Side-chain swaps in a minibinder against a hemerythrin domain-containing protein

The target is a hemerythrin domain-containing protein from Sedimenticola.

Target sequence: MFNFFKRKAKSQPQPCAEITAPNTTIAYDSQLVAALKDDHQSLLMHYMKIEKKAKEQRFREVCSELAQFKYLFHQHIMTENVKLYVYLNRTISRDSDQCETVKAMRRDMRHIGKAVNQFIDRYNVWPWSTALEIDFITDLQEIGKALVERIKTEEEHLYPLYNPPVLEENL

Starting binder sequence: VSPREMELLFLFDIAIRNSNPEYRSPRYPTLDDLSDPETLEAIFDVLAKQFGEDYAREFMREALSQ

In silico complex, binder last:
Amino acid sequence: MFNFFKRKAKSQPQPCAEITAPNTTIAYDSQLVAALKDDHQSLLMHYMKIEKKAKEQRFREVCSELAQFKYLFHQHIMTENVKLYVYLNRTISRDSDQCETVKAMRRDMRHIGKAVNQFIDRYNVWPWSTALEIDFITDLQEIGKALVERIKTEEEHLYPLYNPPVLEENL
Amino acid sequence: VSPREMELLFLFDIAIRNSNPEYRSPRYPTLDDLSDPETLEAIFDVLAKQFGEDYAREFMREALSQ
Repeated sequence: MFNFFKRKAKSQPQPCAEITAPNTTIAYDSQLVAALKDDHQSLLMHYMKIEKKAKEQRFREVCSELAQFKYLFHQHIMTENVKLYVYLNRTISRDSDQCETVKAMRRDMRHIGKAVNQFIDRYNVWPWSTALEIDFITDLQEIGKALVERIKTEEEHLYPLYNPPVLEENL
Repeated sequence: VSPREMELLFLFDIAIRNSNPEYRSPRYPTLDDLSDPETLEAIFDVLAKQFGEDYAREFMREALSQ
């Protein structure tokens, strides 16, 4: 149980300096985007390690690395859906182009996430059949292309939408 | 099935996979799982432990409003 969670459960007032999404206790996290970008670097590093080992036909090690990749991928996706999208849903105007961008990104995330899970589940067996050994590199590279393109789109178009709420001016 | 229900099913699948260290191949969750109070409480507890209760509650509120 997190200590921060217990302090919030005591109903302590939020400090006046902390910025939240409108009508919520959802605080802006100035470190969130940096942490999400760090996740991307870790995922790409693990992807490249998996690809290298697969090309060397070290498939037992590939199975082990896939488990770590799966965990990192799932943690990253949960952080985006629980922290990033929750905040964006409360701060971006519903009739904006930015709202349509977020909707499209959420839909594509579910699609890519399901494809990654299906890929990992297919290879989450040991020992591999000859068919799995033959197919793995092609399947992996297809997933890798999708992940690289998704990561680029997130960093260029999605993450810049995460900002403190517009403060009311004293006019 | 609404886009928010599809998203909740996806995140529920992820939460189950990560919360069970001996898990190998869970069934993909169904809409019946989303209507089960004990299942929804389990999802909330996982999210709250990791992200804090405020984020977990707001996520669940948005997901269930669909």

All structures and outcomes here are computed predictions, untested by experiment.

1. The first trial combines N18H and Y28E. In the starting binder, Asn18 of helix 1 rests against target His74, and loop residue Tyr28 against target Lys114. With both swaps, the complex is predicted to form more readily, and this becomes the running best. His18 reaches target Tyr71, His74, Gln75 and Met78, while Glu28 has no steady partner. The broader reach of the imidazole ring may explain the gain, though neither swap is isolated.

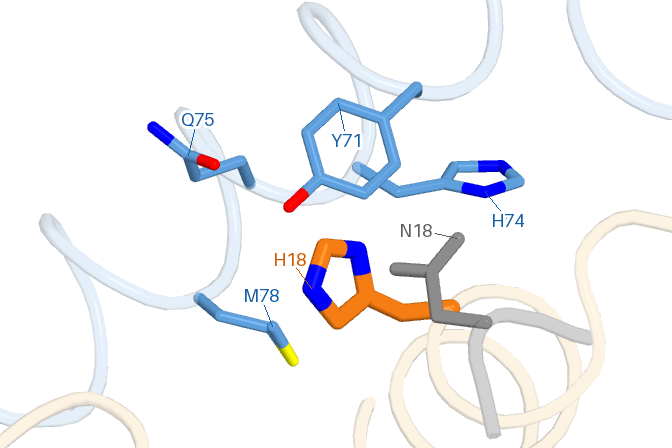
N18H beside target Tyr71, His74, Gln75 and Met78, with the old side chain gray, the new one orange and target residues blue. Throughout, dashed lines are the polar contacts of just the one model drawn; only those that persist from model to model count as bonds in the text.

2. R17D replaces a helix 1 arginine that forms a salt bridge with target Asp121, touches His74 and Asn117, and lies near the like-charged Lys70. The variant's predicted affinity decreases sharply. No reliable binding pose emerges, plausibly because a short, negative side chain cannot bridge to Asp121 and may repel it.

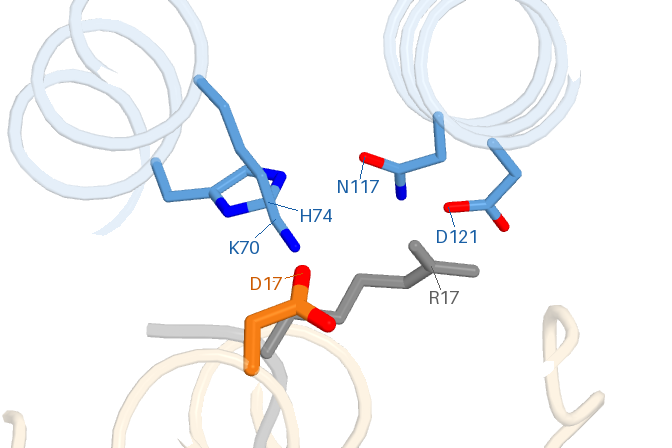
R17D laid onto the earlier pose, with target Lys70, His74, Asn117 and Asp121.

3. E58G removes a helix 4 side chain that lies against target Ile26 and pairs with Arg90. As a result, much predicted affinity is lost. Gly58 only grazes target Thr25, and binder Glu7 loses its bridge to target Arg110, despite some new contacts elsewhere. Glycine gives up both of the glutamate's partners and may also loosen the helix.

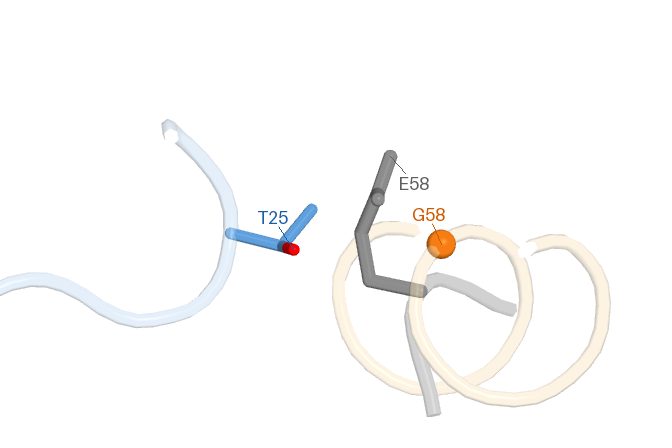
E58G near target Thr25, with the old binder laid onto the new pose.

4. I14Q and R57Y alter Ile14, which sits in helix 1 against target His74, Ile77 and Met78, and Arg57 of helix 4, which has no steady partner. The complex is expected to form far less readily. Gln14 only brushes its surroundings, Tyr57 meets target Phe5 and Lys8, and the bridges to target Arg110 and Arg90 disappear. A polar amide probably suits the greasy Ile77 and Met78 patch poorly, although either swap could contribute.

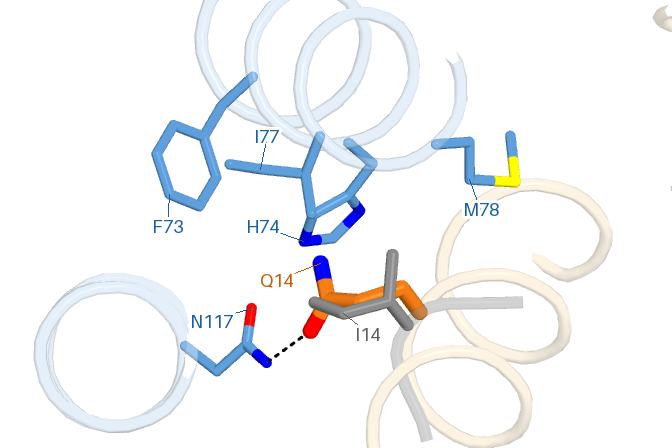
I14Q among target Phe73, His74, Ile77, Met78 and Asn117.

5. F44W enlarges a helix 3 residue with no steady target contact. The variant's computed affinity decreases. Trp44 reaches target Phe4, and binder Glu58 picks up target Thr24. These added contacts do not explain the decline.

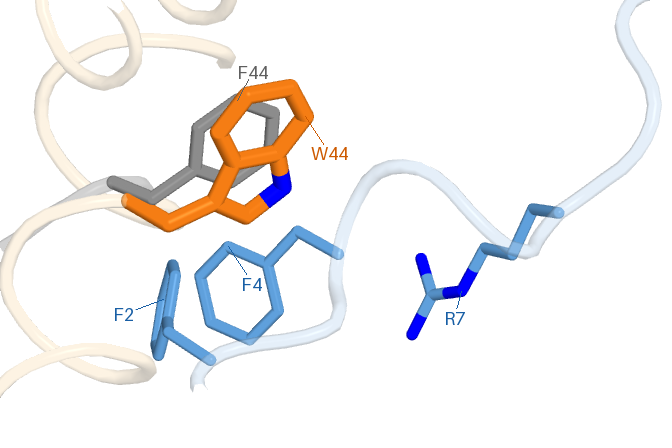
F44W with target Phe2, Phe4 and Arg7.

6. F51L and F59R replace two aromatic rings. Phe51 in helix 3 contacts target Met78, Thr79, Val82 and Lys83, and Phe59 in helix 4 contacts target Asn81, Val82 and Val86. A great deal of predicted affinity is lost, and the binder cannot be placed with confidence. Leucine may underfill its site, and arginine brings charge to a largely nonpolar surface, but their effects cannot be separated.

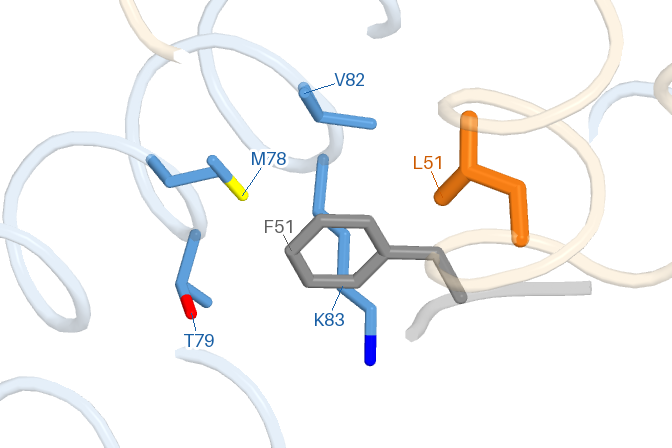
F51L with target Met78, Thr79, Val82 and Lys83.

7. F51K changes only the ring that lies against target Met78, Thr79, Val82 and Lys83. With this swap, the complex is predicted to form far less readily. No dependable pose is found. Lysine probably sacrifices broad hydrophobic contact while placing a positive charge beside target Lys83.

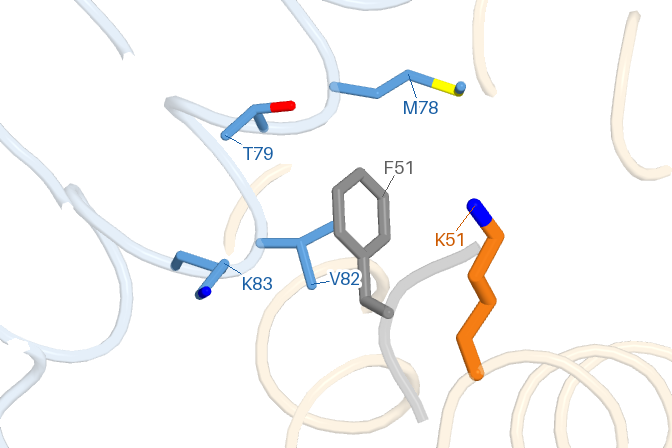
F51K laid onto the earlier pose, with target Met78, Thr79, Val82 and Lys83.

8. H18N and Y55A replace His18, which touches target Tyr71, His74, Gln75 and Met78, and helix 4's Tyr55, which touches target Ile26, Val82 and Lys83. The variant's modelled affinity decreases. Asn18 keeps Tyr71 and His74 and hydrogen-bonds to Gln75 but misses Met78, while Ala55 scarcely reaches Val82. Binder Glu7 also parts from target Arg110. Reduced surface coverage at either swapped position could be responsible.

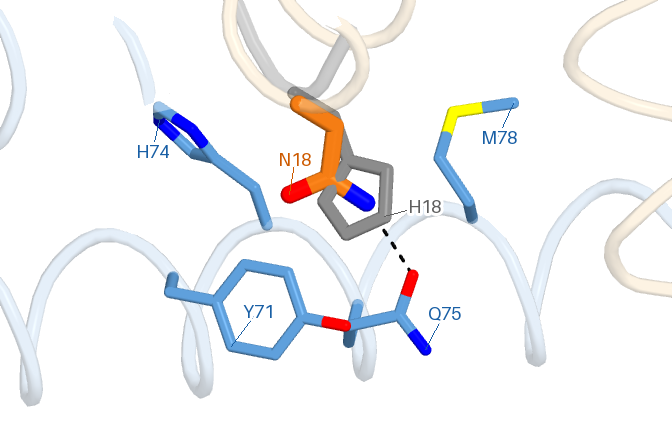
H18N with target Tyr71, His74, Gln75 and Met78.

9. R17I and H18N change neighbours in helix 1. Arg17 bridges to target Asp121 and touches His74 and Asn117, while His18 spans target Tyr71, His74, Gln75 and Met78. Predicted affinity is lost by a wide margin, and the pose becomes uncertain. Isoleucine's inability to pair with Asp121 is a likely factor, consistent with trial 2, though H18N may add to the loss.

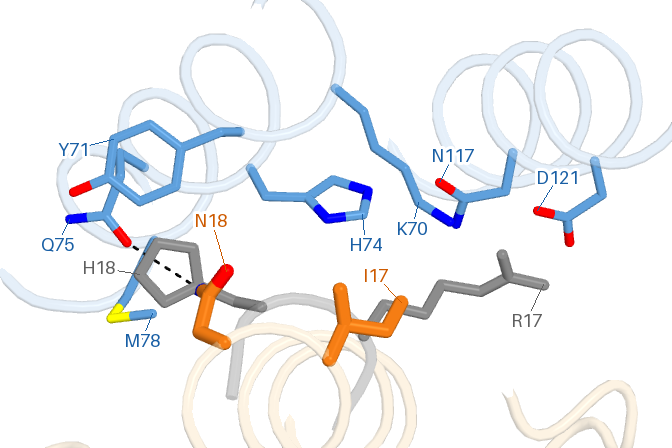
H18N and R17I with target Lys70, Tyr71, His74, Gln75, Met78, Asn117 and Asp121.

10. D13N and F59M alter helix 1's Asp13, which skims target Asn117, and Phe59, which rests on target Asn81, Val82 and Val86. With both swaps, the complex is expected to form much less readily. There is no trustworthy pose to inspect. Flexible methionine may cover the valines less well than a rigid ring, but the lost charge at position 13 could also matter.

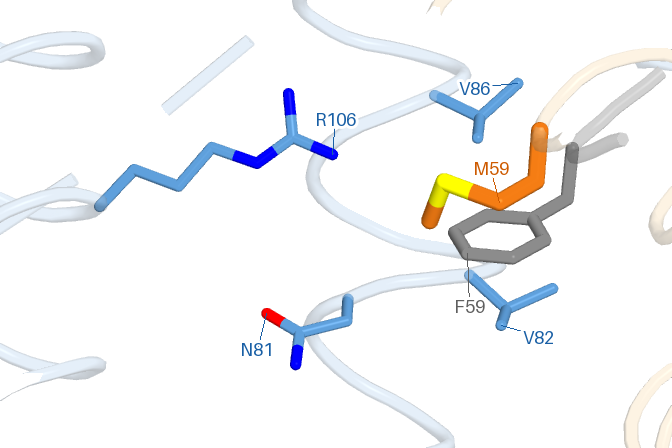
F59M with target Asn81, Val82, Val86 and Arg106.

11. L34N in helix 2 and D45L in helix 3 change residues without steady target contacts. The variant's predicted affinity decreases greatly. Neither new residue engages the target, yet binder Glu7 and His18 lose packing against target Arg106 and His74, respectively. The cause is unclear and may be indirect, such as a disturbance of the binder's fold.

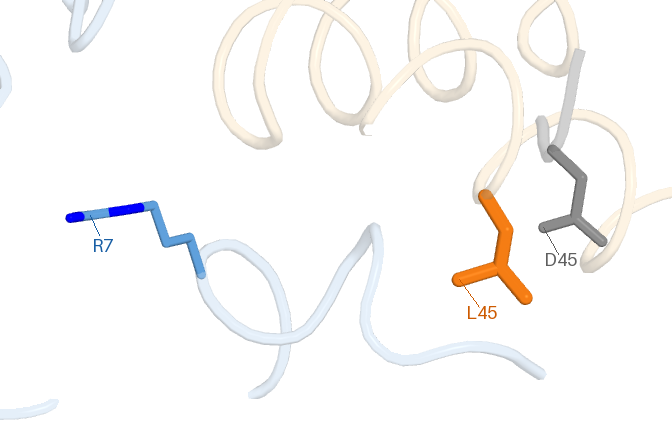
D45L with target Arg7.

12. E58W puts a bulky ring in place of the glutamate that meets target Ile26 and Arg90. As a result, much computed affinity is lost. Trp58 settles against target Val86 and the pose shifts, taking binder Leu47 off target Val82 and binder Phe59 off both valines. As with glycine, the original partners are gone, and the new contact appears to come at the expense of existing packing.

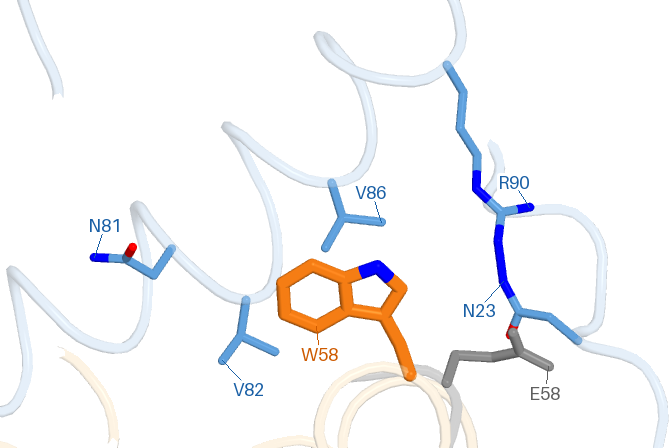
E58W with target Asn23, Asn81, Val82, Val86 and Arg90, the old binder laid onto the new pose.

13. H18Y and P21W enlarge His18, which contacts target Tyr71, His74, Gln75 and Met78, and loop residue Pro21, which grazes target Lys70. The complex is predicted to form less readily. Tyr18 retains the histidine's partners except Met78, and Trp21 finds no steady partner. The missing Met78 contact or a less constrained loop could account for this.

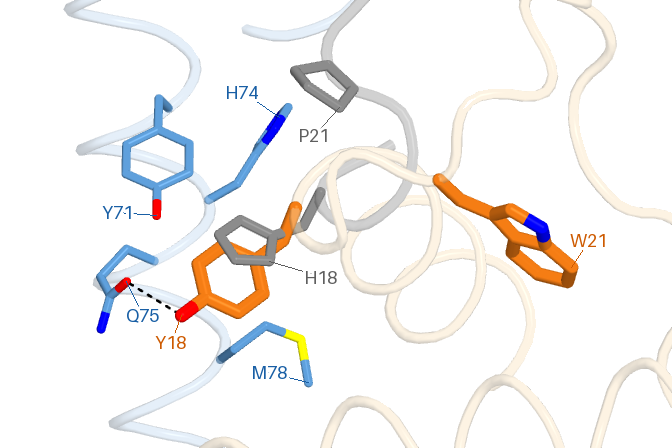
H18Y and P21W with target Tyr71, His74, Gln75 and Met78.

14. L40F and Q50I both lie in helix 3, where Leu40 has no steady target contact and Gln50 hydrogen-bonds to target Gln75. The variant's modelled affinity decreases steeply. Phe40 remains unengaged, and Ile50 leans on target Met78. The lost hydrogen bond may matter, or the larger Phe40 may strain the binder's fold.

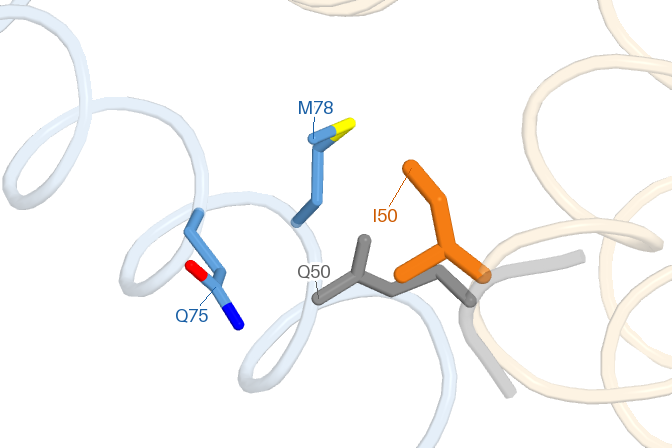
Q50I with target Gln75 and Met78.

15. H18N and P21V replace the histidine set against target Tyr71, His74, Gln75 and Met78 and the proline that brushes target Lys70. Predicted affinity is lost. Asn18 contacts only His74, with a hydrogen bond, and Val21 has no lasting partner. New contacts near the target's N-terminus do not compensate. Every replacement of His18 with a defined pose misses Met78, suggesting that this contact helps, although each comes with a second swap.

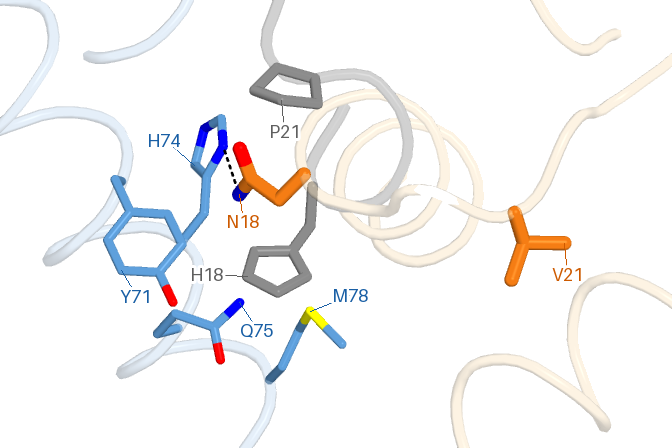
H18N and P21V with target Tyr71, His74, Gln75 and Met78.

16. L11T replaces a helix 1 leucine that rests against target Asn81. With this swap, the complex is predicted to form more readily, and the variant becomes the running best. Thr11 hydrogen-bonds to Asn81. A small side chain with a hydroxyl probably suits this polar amide better than a purely hydrocarbon one.

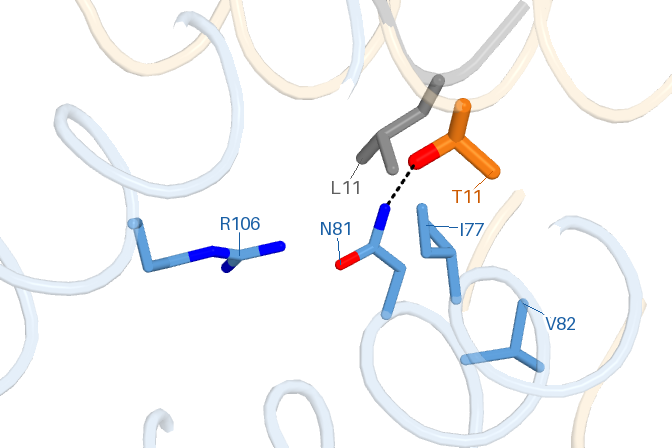
L11T with target Ile77, Asn81, Val82 and Arg106.

17. R17N, made on the binder now carrying Thr11, replaces the arginine that bridges to target Asp121 and touches His74 and Asn117. The variant's predicted affinity decreases sharply. Asn17 makes no steady contact, and binder Glu7 and Phe10 lose packing against target Arg110 and Met109, respectively. Since a neutral replacement also fares badly, arginine's length and positive charge both seem important.

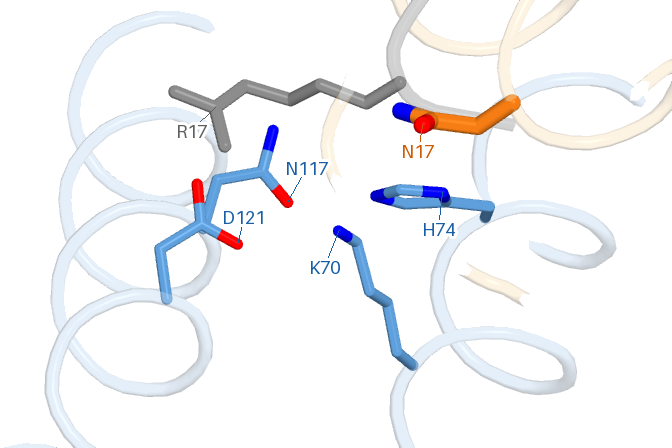
R17N with target Lys70, His74, Asn117 and Asp121.

The best design overall is that of trial 16, carrying L11T, N18H and Y28E. It is predicted to bind far better than the start, with a confidently modelled interface in which binder Glu28 now pairs with target Lys114.

Final binder sequence: VSPREMELLFTFDIAIRHSNPEYRSPREPTLDDLSDPETLEAIFDVLAKQFGEDYAREFMREALSQ

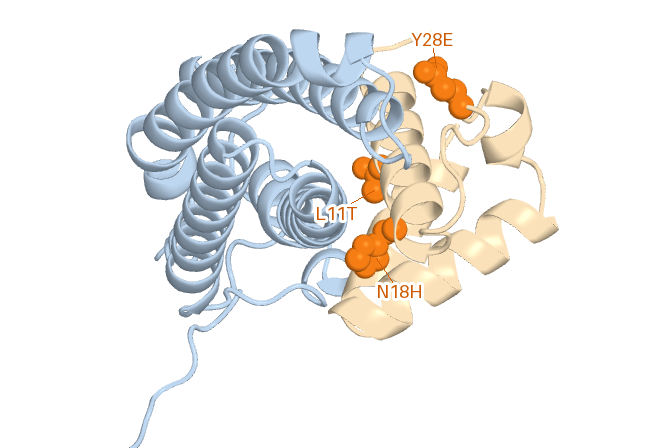
The final complex, with the target pale blue, the binder pale orange and the side chains changed by L11T, N18H and Y28E as orange spheres.

The predictions favor a hydrophobic centre with matched polar groups around it. Binder Phe10 and Ile14 cover the region around target Ile77, while binder Leu47, Phe51, Tyr55 and Phe59 surround target Val82. Position 17 calls for a long, positive side chain that reaches target Asp121, and position 11 for a small hydrogen-bonding one facing target Asn81. Histidine appears preferable at 18, though the evidence comes only from paired swaps. Binder Glu7 complements target Arg106 and Arg110. Glutamate is also favored at 58, beside target Ile26, even though its bridge to Arg90 is absent from the final model.

The predictions disfavor replacing Arg17, putting charged or smaller side chains in the hydrophobic centre, and placing glycine or tryptophan at 58. Extra contacts alone do not ensure a predicted gain, and positions away from the interface cannot be assumed free to change.